One aspartate on the target draws in a whole loop of the binder. It sits on a surface that is mostly helical, with alanine, leucine and valine patches close to acidic residues, so a binder here has to satisfy charge and grease side by side.

The target is MntR, a bacterial transcriptional regulator that responds to manganese. The binder is a nanobody, a single antibody domain that reaches its target through three loops, CDR1, CDR2 and CDR3. Nothing here is measured: the structures are computed, and the effect of each change is inferred from how a structure prediction model rates the interface. Residues are numbered sequentially along each chain as shown.

Target sequence: MQKNAVLTASQEDYLEAIYQISADKMAARAKDIANFLDVKASSVTGALRTLSSFGLVNYAPYDLITLTKEGKAVAEEIVRRHLALQEFLVSVLGVDAKEADEAACKMEHSVPKNIVDRFIQYADYVKRCPKGGITWDSGFGYYCKHGCTQEEGCSHCKDGCTNKD

Starting design: QVQLQESGGGLVQAGGSLRLSCAASGTNFSKREFGWYRQAPGKEREFVAAIFPNGFTIYADSVKGRFTISRDNAKNTVYLQMNSLKPEDTAVYYCAVSLYFRRFGSDFDYWGQGTQVTVSS

Here is the predicted structure of the unmutated complex.
Amino acid sequence: MQKNAVLTASQEDYLEAIYQISADKMAARAKDIANFLDVKASSVTGALRTLSSFGLVNYAPYDLITLTKEGKAVAEEIVRRHLALQEFLVSVLGVDAKEADEAACKMEHSVPKNIVDRFIQYADYVKRCPKGGITWDSGFGYYCKHGCTQEEGCSHCKDGCTNKD
Amino acid sequence: QVQLQESGGGLVQAGGSLRLSCAASGTNFSKREFGWYRQAPGKEREFVAAIFPNGFTIYADSVKGRFTISRDNAKNTVYLQMNSLKPEDTAVYYCAVSLYFRRFGSDFDYWGQGTQVTVSS
């Protein structure tokens, strides 16, 4: 069984698809995966053989596909990255939710875990400290922190975070 | 079969509060994104709020600060707490669920029947 395999974005998408389909079913079928990813059945078969050789999926009789423990762990990390990146884009950068989802889908494959953790930490800081966090308003590059511009006015500035130590 | 049932609508005076509930069945509740939408007579259905599996929430600008979406995984129920209601909040409110992450679109896969909220001035 191969450990620490470097997966392509496409391979991670396959694991995520199997994970999400399996949430309501005991196993995924190749046609469900193909529909989920909008790819040809032949592409699914090839991807499953490769992922099986990595020890990430079980390719059972009757075209039933399940994740191994290792495959599930990869899929769960990709889901975690997606949700974290989507939250950051919306909450910190003020990105439209639909655009944020699309961007997160692409970013989740390229941003390593330690960097995603920093996105999570900053987004969490912004939620907990209304005075100290920098967020993106509808105006590009502006935020209110007592120094509201005359154009937008100060909607407000409430008591902020005081833990600066 | 995925089923969503809304409840808690009614008539309320402006400035008042209502709490909507959406009971979900036929899906793995804790893994799903849920949303609330509303439709006033003669208008298009519009987004109100959504809640993601990790608890992250998003809101339409028109309701931010007044409405709160939440979920109870033990009861398979999504809530919409609506405070400081205005006459323009009058609409049929729909619960919706997405079975998969929205990779190329924002469509929710299943919708409830809706519950009427009427805010009088």

The aspartate is the target's Asp24. In the starting model, the binder's CDR1 surrounds it: Thr27 hydrogen-bonds to it, Asn28 reaches it through its backbone, and Arg32 forms a salt bridge. Nearby, Lys31 hydrogen-bonds to the target's Tyr19. CDR2 lays Phe52, Pro53, Asn54, Phe56 and Ile58 along a target helix, touching Leu83, Gln86, Glu87 and Val90. CDR3 brings Tyr100 to Gln20, Ile21 and Phe36, and Phe101 to Glu16, Gln20, Val79 and His82. This starting design is the first working design.

Trial 1. In CDR3, what happens if a long, charged side chain is removed altogether, as in p.Arg103Gly?

Result: the change ranks about level with the working design, which stays as it was. Arg103 makes only slight contact with the target's Asp101, and Gly103 reaches the same residue with a backbone hydrogen bond. Little seems to have depended on the arginine side chain.

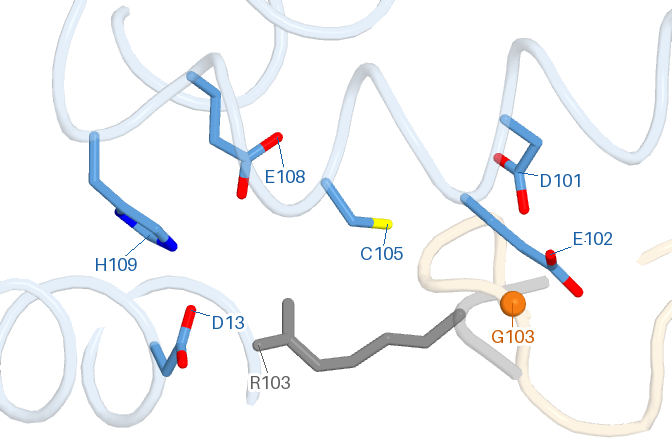
Close-up of p.Arg103Gly near the target's Asp101, with the old side chain in gray, the new residue in orange and the target's residues in blue. Each close-up shows one of several predicted models, with close polar atoms joined by dashes; the text goes by what most predictions agree on, which may be fewer bonds.

Trial 2. In CDR1, does it matter which positive side chain faces the target, as tested by p.Lys31Arg?

Result: the change ranks better in silico and becomes the working design. Lys31 hydrogen-bonds to the side chain of the target's Tyr19 and rests on Ala23. Arg31 keeps both contacts, adds a hydrogen bond to Tyr19's backbone and lies against its ring. Arginine can form more hydrogen bonds than lysine, which probably outweighs sitting near the like-charged Lys72 and the loss of Phe101's contact with Gln20.

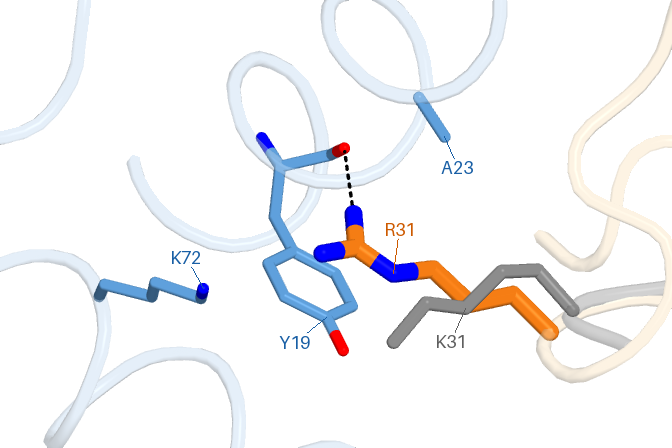
Close-up of p.Lys31Arg beside the target's Tyr19, Ala23 and Lys72.

Trial 3. What does a negative charge do in place of a CDR3 glycine, in p.Gly105Glu?

Result: no real difference is predicted, and the working design is kept. Neither Gly105 nor Glu105 holds a steady contact with the target. The binder's neighboring Arg102 does lose its salt bridge to the target's Asp13, and the contacts don't show why that loss carries no penalty.

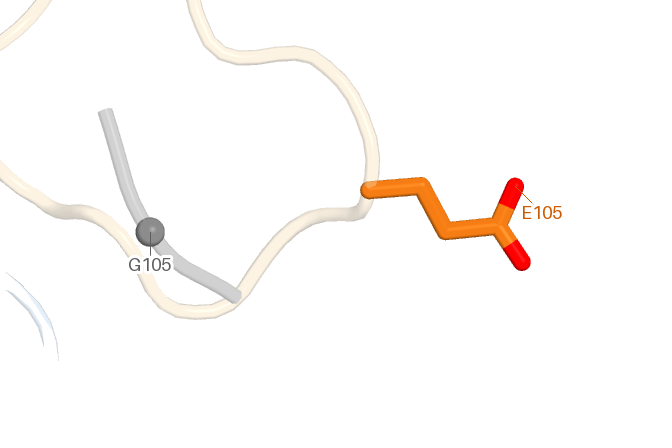
Close-up of p.Gly105Glu, with the old binder laid onto the new pose and no target residue close enough to be drawn.

Trial 4. One residue earlier in CDR3, can a large aromatic give way to a small polar residue, p.Phe104Ser?

Result: the two rank about equally, so the working design does not change. Phe104 only grazes the target's Lys98, while Ser104 sits against the target's Glu102. One modest contact replaces another, which fits the flat outcome.

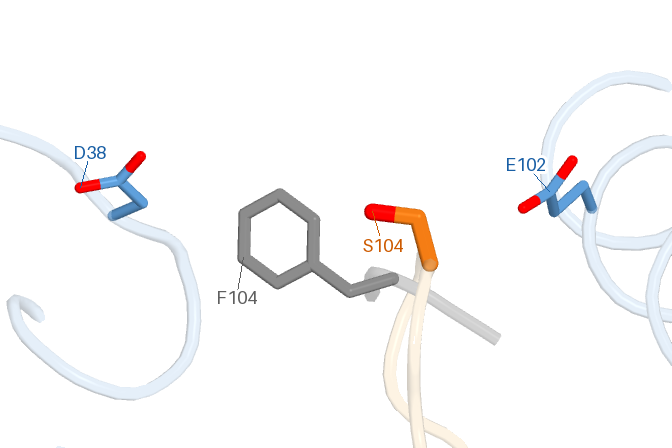
Close-up of p.Phe104Ser near the target's Asp38 and Glu102.

Trial 5. In CDR2, will another ring do the job of phenylalanine, as in p.Phe56His?

Result: the change underperforms in silico by a wide margin, and the working design stands. Phe56 lies against the target's Glu87 and Val90. With His56, the model no longer places the binder with confidence, so there are no new contacts to trust. Histidine is smaller and more polar, probably a poorer match for Val90.

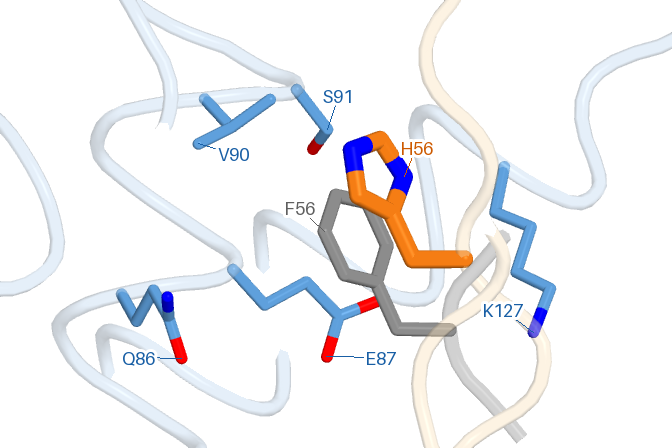
Close-up of p.Phe56His near the target's Gln86, Glu87, Val90 and Ser91.

Trial 6. Also in CDR2, what does a much bulkier side chain do, in p.Pro53Trp?

Result: this is expected to hurt badly, and the working design is retained. Pro53 sits compactly against the target's Leu83. Trp53 leaves the model without a dependable placement. Tryptophan may simply be too big for the space that proline fills.

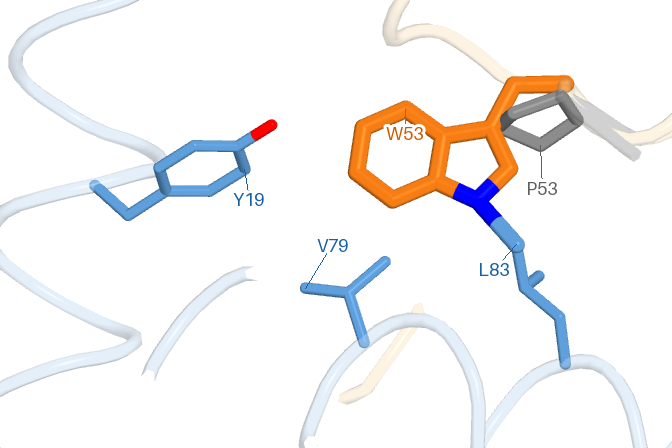
Close-up of p.Pro53Trp near the target's Tyr19, Val79 and Leu83.

Trial 7. What if all three loops change together: p.Asn28Arg + p.Phe52His + p.Tyr100Phe + p.Phe101Val?

Result: the set ranks far worse, and none of it is carried forward. In the working design, Asn28 touches the target's Ala23 and makes a backbone hydrogen bond to Asp24, and Phe52 covers Leu83 and Gln86. Tyr100 and Phe101 make only light contact with Glu16 and Gln20 in this model. The variant has no reliable pose, and with four changes at once the blame cannot be assigned.

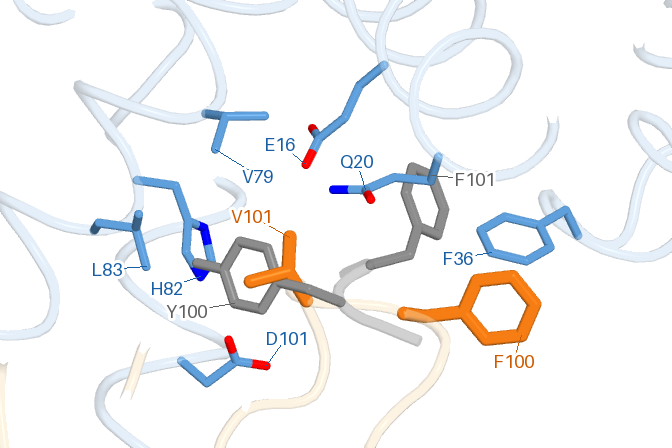
Close-up of p.Phe101Val and p.Tyr100Phe, with the variant laid onto the earlier design's pose, near the target's Glu16, Gln20, Phe36 and Leu83.

Trial 8. Back at position 56 in CDR2, how does a small polar amide fare, in p.Phe56Asn?

Result: a sharp loss of affinity is expected, and the working design remains. The contacts of Phe56 with the target's Glu87 and Val90 have no trustworthy replacement, because the model is again unsure where the binder sits. Like histidine, asparagine is smaller and more polar than phenylalanine, which is the likeliest common cause.

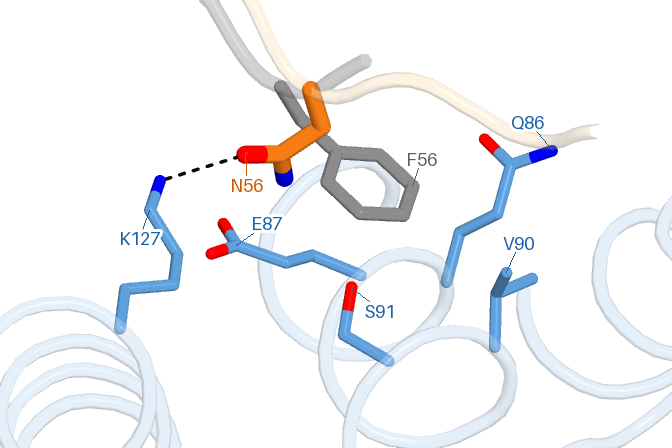
Close-up of p.Phe56Asn near the target's Gln86, Glu87, Val90 and Ser91.

Trial 9. At the end of CDR2, does trimming a greasy side chain slightly make a difference, p.Ile58Val?

Result: the outcome is about even, and the working design is unchanged. Both Ile58 and Val58 rest on the target's Ala97. Elsewhere, Tyr100 gains contact with Glu16 while Arg102 loses Cys105. The swap keeps the nonpolar character, which probably explains why so little moves.

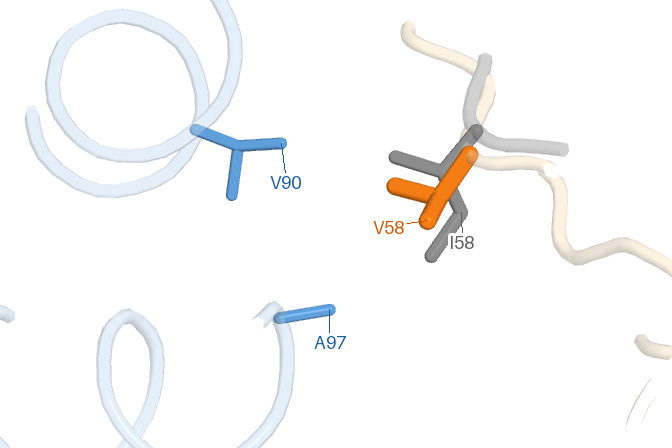
Close-up of p.Ile58Val beside the target's Val90 and Ala97.

Trial 10. In CDR1, can a large aromatic stand in for the arginine now at position 31, p.Arg31Trp?

Result: the change ranks worse, so Arg31 stays in the working design. Arg31 makes two kinds of hydrogen bond to the target's Tyr19, one to its backbone and one to its side chain. Trp31 still lies against Tyr19 and adds Val79, but both hydrogen bonds go, as do those from the binder's Arg32 to Gln20. Surface contact alone does not seem to make up for the lost polar ones.

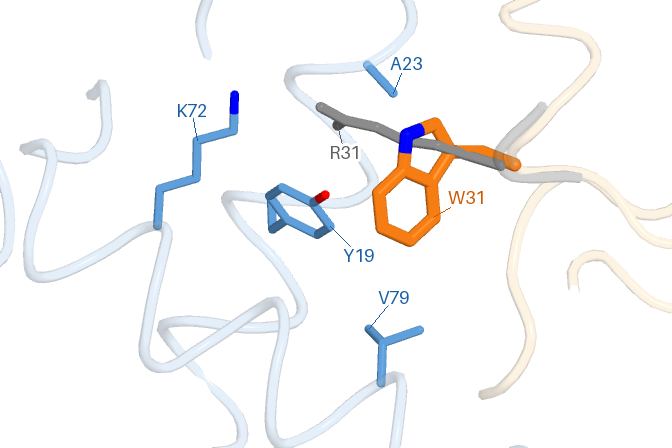
Close-up of p.Arg31Trp near the target's Tyr19, Ala23, Lys72 and Val79.

Trial 11. In CDR2, what follows when a polar residue becomes a greasy one of similar size, p.Asn54Val?

Result: the variant falls far behind in silico, and the working design holds. Asn54 touches the target's Leu83 and hydrogen-bonds to Glu87. No confident placement survives with Val54. Valine's side chain cannot hydrogen-bond, so losing the link to Glu87 is a plausible reason.

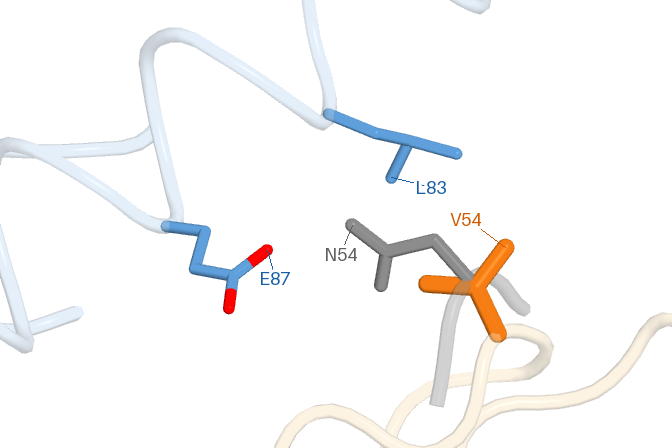
Close-up of p.Asn54Val between the target's Leu83 and Glu87.

Trial 12. In CDR3, is an aromatic needed at position 100, or will a charged chain do, p.Tyr100Arg?

Result: there is no clear change in rank, and the working design keeps Tyr100. In this model Tyr100 makes only slight contact with the target's Glu16 and Gln20, while Arg100 lies against Phe36. With so little contact to lose, a neutral result is unsurprising.

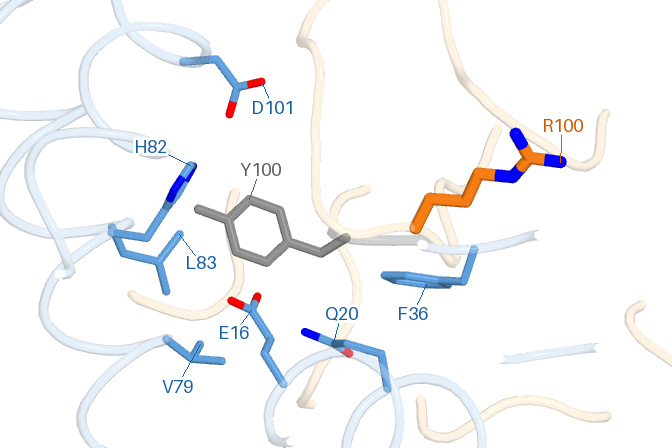
Close-up of p.Tyr100Arg near the target's Glu16, Gln20, Phe36 and His82.

Trial 13. What does a four-part change across CDR1 and CDR3 do: p.Arg32Lys + p.Ser98Ala + p.Phe104Gly + p.Ser106Gly?

Result: together they are expected to enhance affinity, and all four enter the working design. Lys32 keeps the salt bridge to the target's Asp24 but gives up Arg32's hydrogen bonds to Gln20. Gly104 gains a backbone hydrogen bond to Asp101, where Phe104 only brushed Lys98. Positions 98 and 106 have no steady target contact before or after. Phe101 also regains Gln20, through both a backbone hydrogen bond and its side chain, and Arg102 reaches Phe36. The gain belongs to the set, since no trial separates its parts.

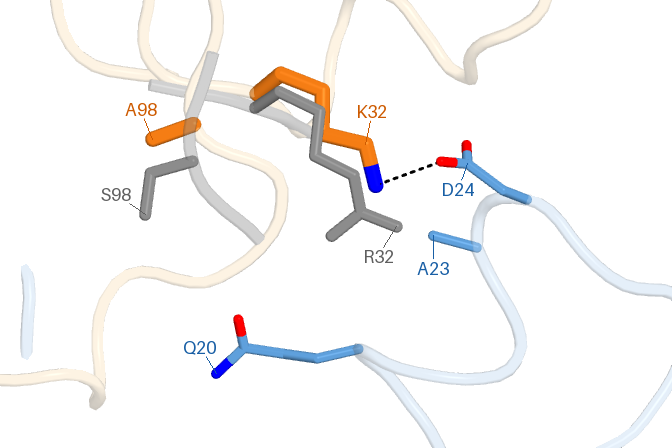
Close-up of p.Arg32Lys and p.Ser98Ala near the target's Gln20, Ala23 and Asp24.

Trial 14. How does another mixed set fare: p.Asn28Ile + p.Phe101Tyr + p.Arg102Ser + p.Gly104Glu?

Result: it ranks far worse, and the working design is left alone. The old contacts at stake include Asn28's with the target's Ala23 and Asp24, Phe101's with Gln20, Val79 and His82, Arg102's salt bridge to Asp13, and Gly104's backbone hydrogen bond to Asp101. The model offers no secure pose in their place. Serine cannot carry arginine's charge, but whether that decides the result is unknown.

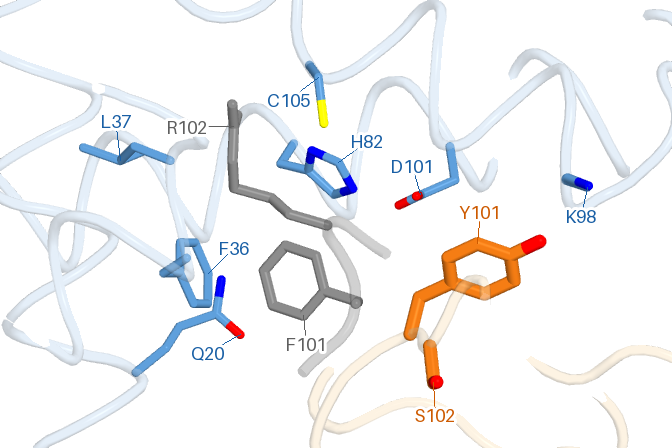
Close-up of p.Phe101Tyr and p.Arg102Ser, with the variant laid onto the earlier design's pose, near the target's Gln20, Phe36, His82 and Asp101.

Trial 15. And this one, spread over CDR2 and CDR3: p.Phe56Leu + p.Tyr100Asn + p.Arg102Phe + p.Gly105Ala?

Result: a large drop is predicted, and nothing is carried forward. Before the change, Phe56 covers the target's Glu87 and Val90, Tyr100 touches Gln20, Ile21 and Phe36, Arg102 pairs with Asp13, and Gly105 makes a backbone hydrogen bond to Asp101. Afterward the binder's position is uncertain. Several useful contacts are at risk at once, and the trial cannot say which matters most.

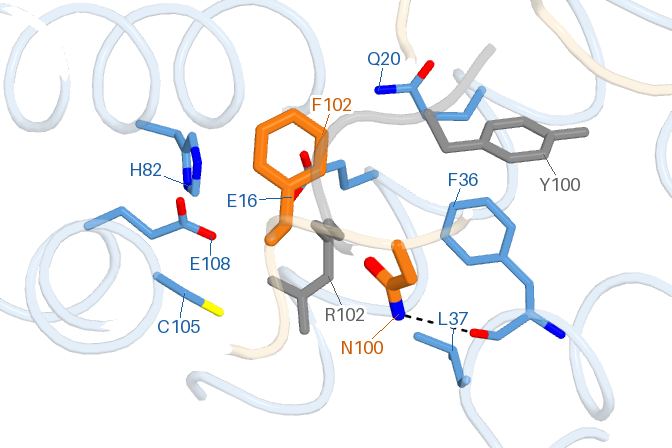
Close-up of p.Arg102Phe and p.Tyr100Asn near the target's Glu16, Gln20, Phe36 and Cys105.

Trial 16. In CDR2, what does a negative charge do in place of an aromatic, p.Phe52Glu?

Result: the change is expected to hurt severely, and Phe52 stays. Phe52 lies over the target's Leu83 and Gln86. Glu52 gives no pose the model trusts. A charged side chain is probably a poor partner for Leu83.

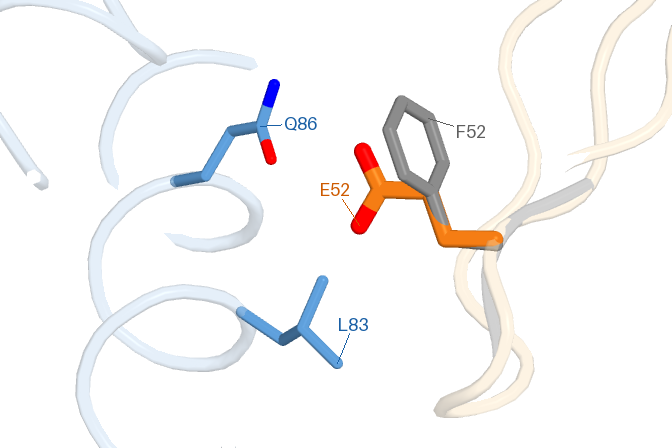
Close-up of p.Phe52Glu, with the variant laid onto the earlier design's pose, near the target's Leu83 and Gln86.

Trial 17. At position 101 in CDR3, how does a rigid residue behave, p.Phe101Pro?

Result: it underperforms in silico, though without the collapse seen in some other trials, and the working design is kept. Phe101 makes a backbone hydrogen bond to the target's Gln20 and touches Gln20, Val79 and His82. Pro101 retains only the side-chain contact with Gln20. Proline's backbone has less capacity for hydrogen bonding, which may account for part of the loss.

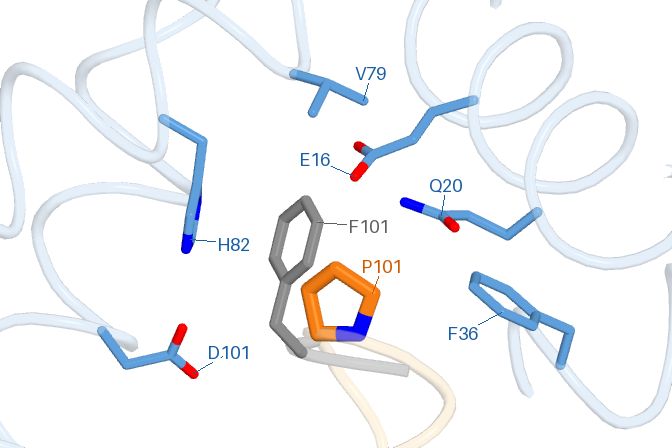
Close-up of p.Phe101Pro near the target's Gln20, Val79, His82 and Asp101.

Trial 18. At the same position, what if the ring is replaced by a flexible, branched, greasy chain, p.Phe101Leu?

Result: the change outperforms the working design in silico and replaces it. Leu101 keeps the backbone hydrogen bond and the contact with the target's Gln20, and exchanges Val79 and His82 for Leu83. Arg102 loses its contact with Phe36. Leucine may suit the greasy Leu83 well, but the contact list alone does not fully explain the gain.

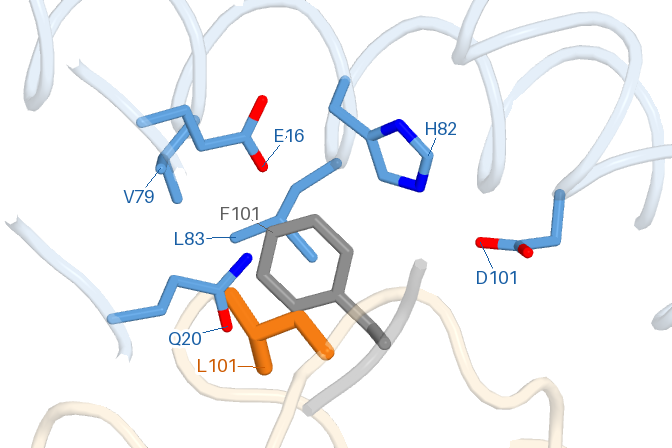
Close-up of p.Phe101Leu near the target's Gln20, Val79, His82 and Leu83.

The best design overall is the one from trial 18. It carries p.Lys31Arg + p.Arg32Lys + p.Ser98Ala + p.Phe101Leu + p.Phe104Gly + p.Ser106Gly, and it ranks far better than the starting design. The model is moderately confident in its interface, and whether it binds in reality is unknown.

Final design: QVQLQESGGGLVQAGGSLRLSCAASGTNFSRKEFGWYRQAPGKEREFVAAIFPNGFTIYADSVKGRFTISRDNAKNTVYLQMNSLKPEDTAVYYCAVALYLRRGGGDFDYWGQGTQVTVSS

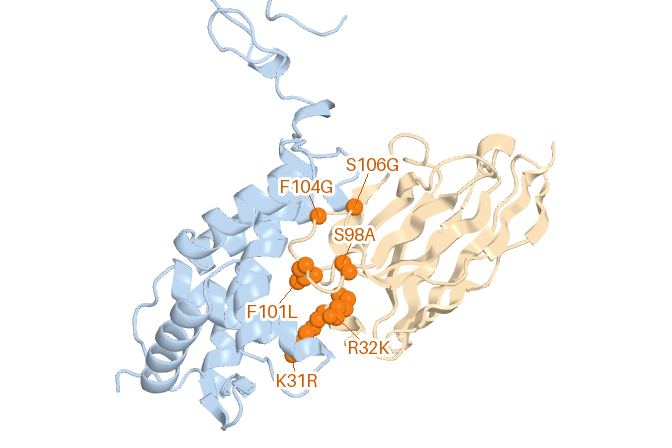
The whole final complex, with the target in pale blue, the binder in pale orange and the side chains that differ from the start as orange spheres.

What does this target want from a binder, as far as the predictions show? In CDR1, they favor arginine at position 31, where it can hydrogen-bond to the target's Tyr19; lysine ranks lower, and tryptophan lower than arginine. Position 32 wants a positive charge facing Asp24. Both arginine and lysine provide one, and lysine's advantage is untested on its own.

CDR2 is the least forgiving loop. The predictions favor phenylalanine at 56 against Glu87 and Val90, and warn against histidine and asparagine there; leucine failed only within a set. They also favor phenylalanine at 52 over Leu83 and Gln86, and advise against glutamate. Position 53 wants something compact like proline rather than tryptophan, and position 54 a side chain such as asparagine that can hydrogen-bond to Glu87. Position 58 accepts isoleucine or valine.

In CDR3, position 101 does best with leucine, with its backbone bonded to Gln20, and proline is best avoided. Arg102 forms salt bridges with Asp13, Glu16 and Glu108 in the final model, so a positive charge looks sensible there, although its replacements were tried only within sets that failed. Position 100 tolerates tyrosine or arginine. Positions 103, 104 and 105 each accept at least one substitution without clear loss, which leaves them as places to vary while the CDR2 contacts and the charges facing the target's acidic residues are held in place.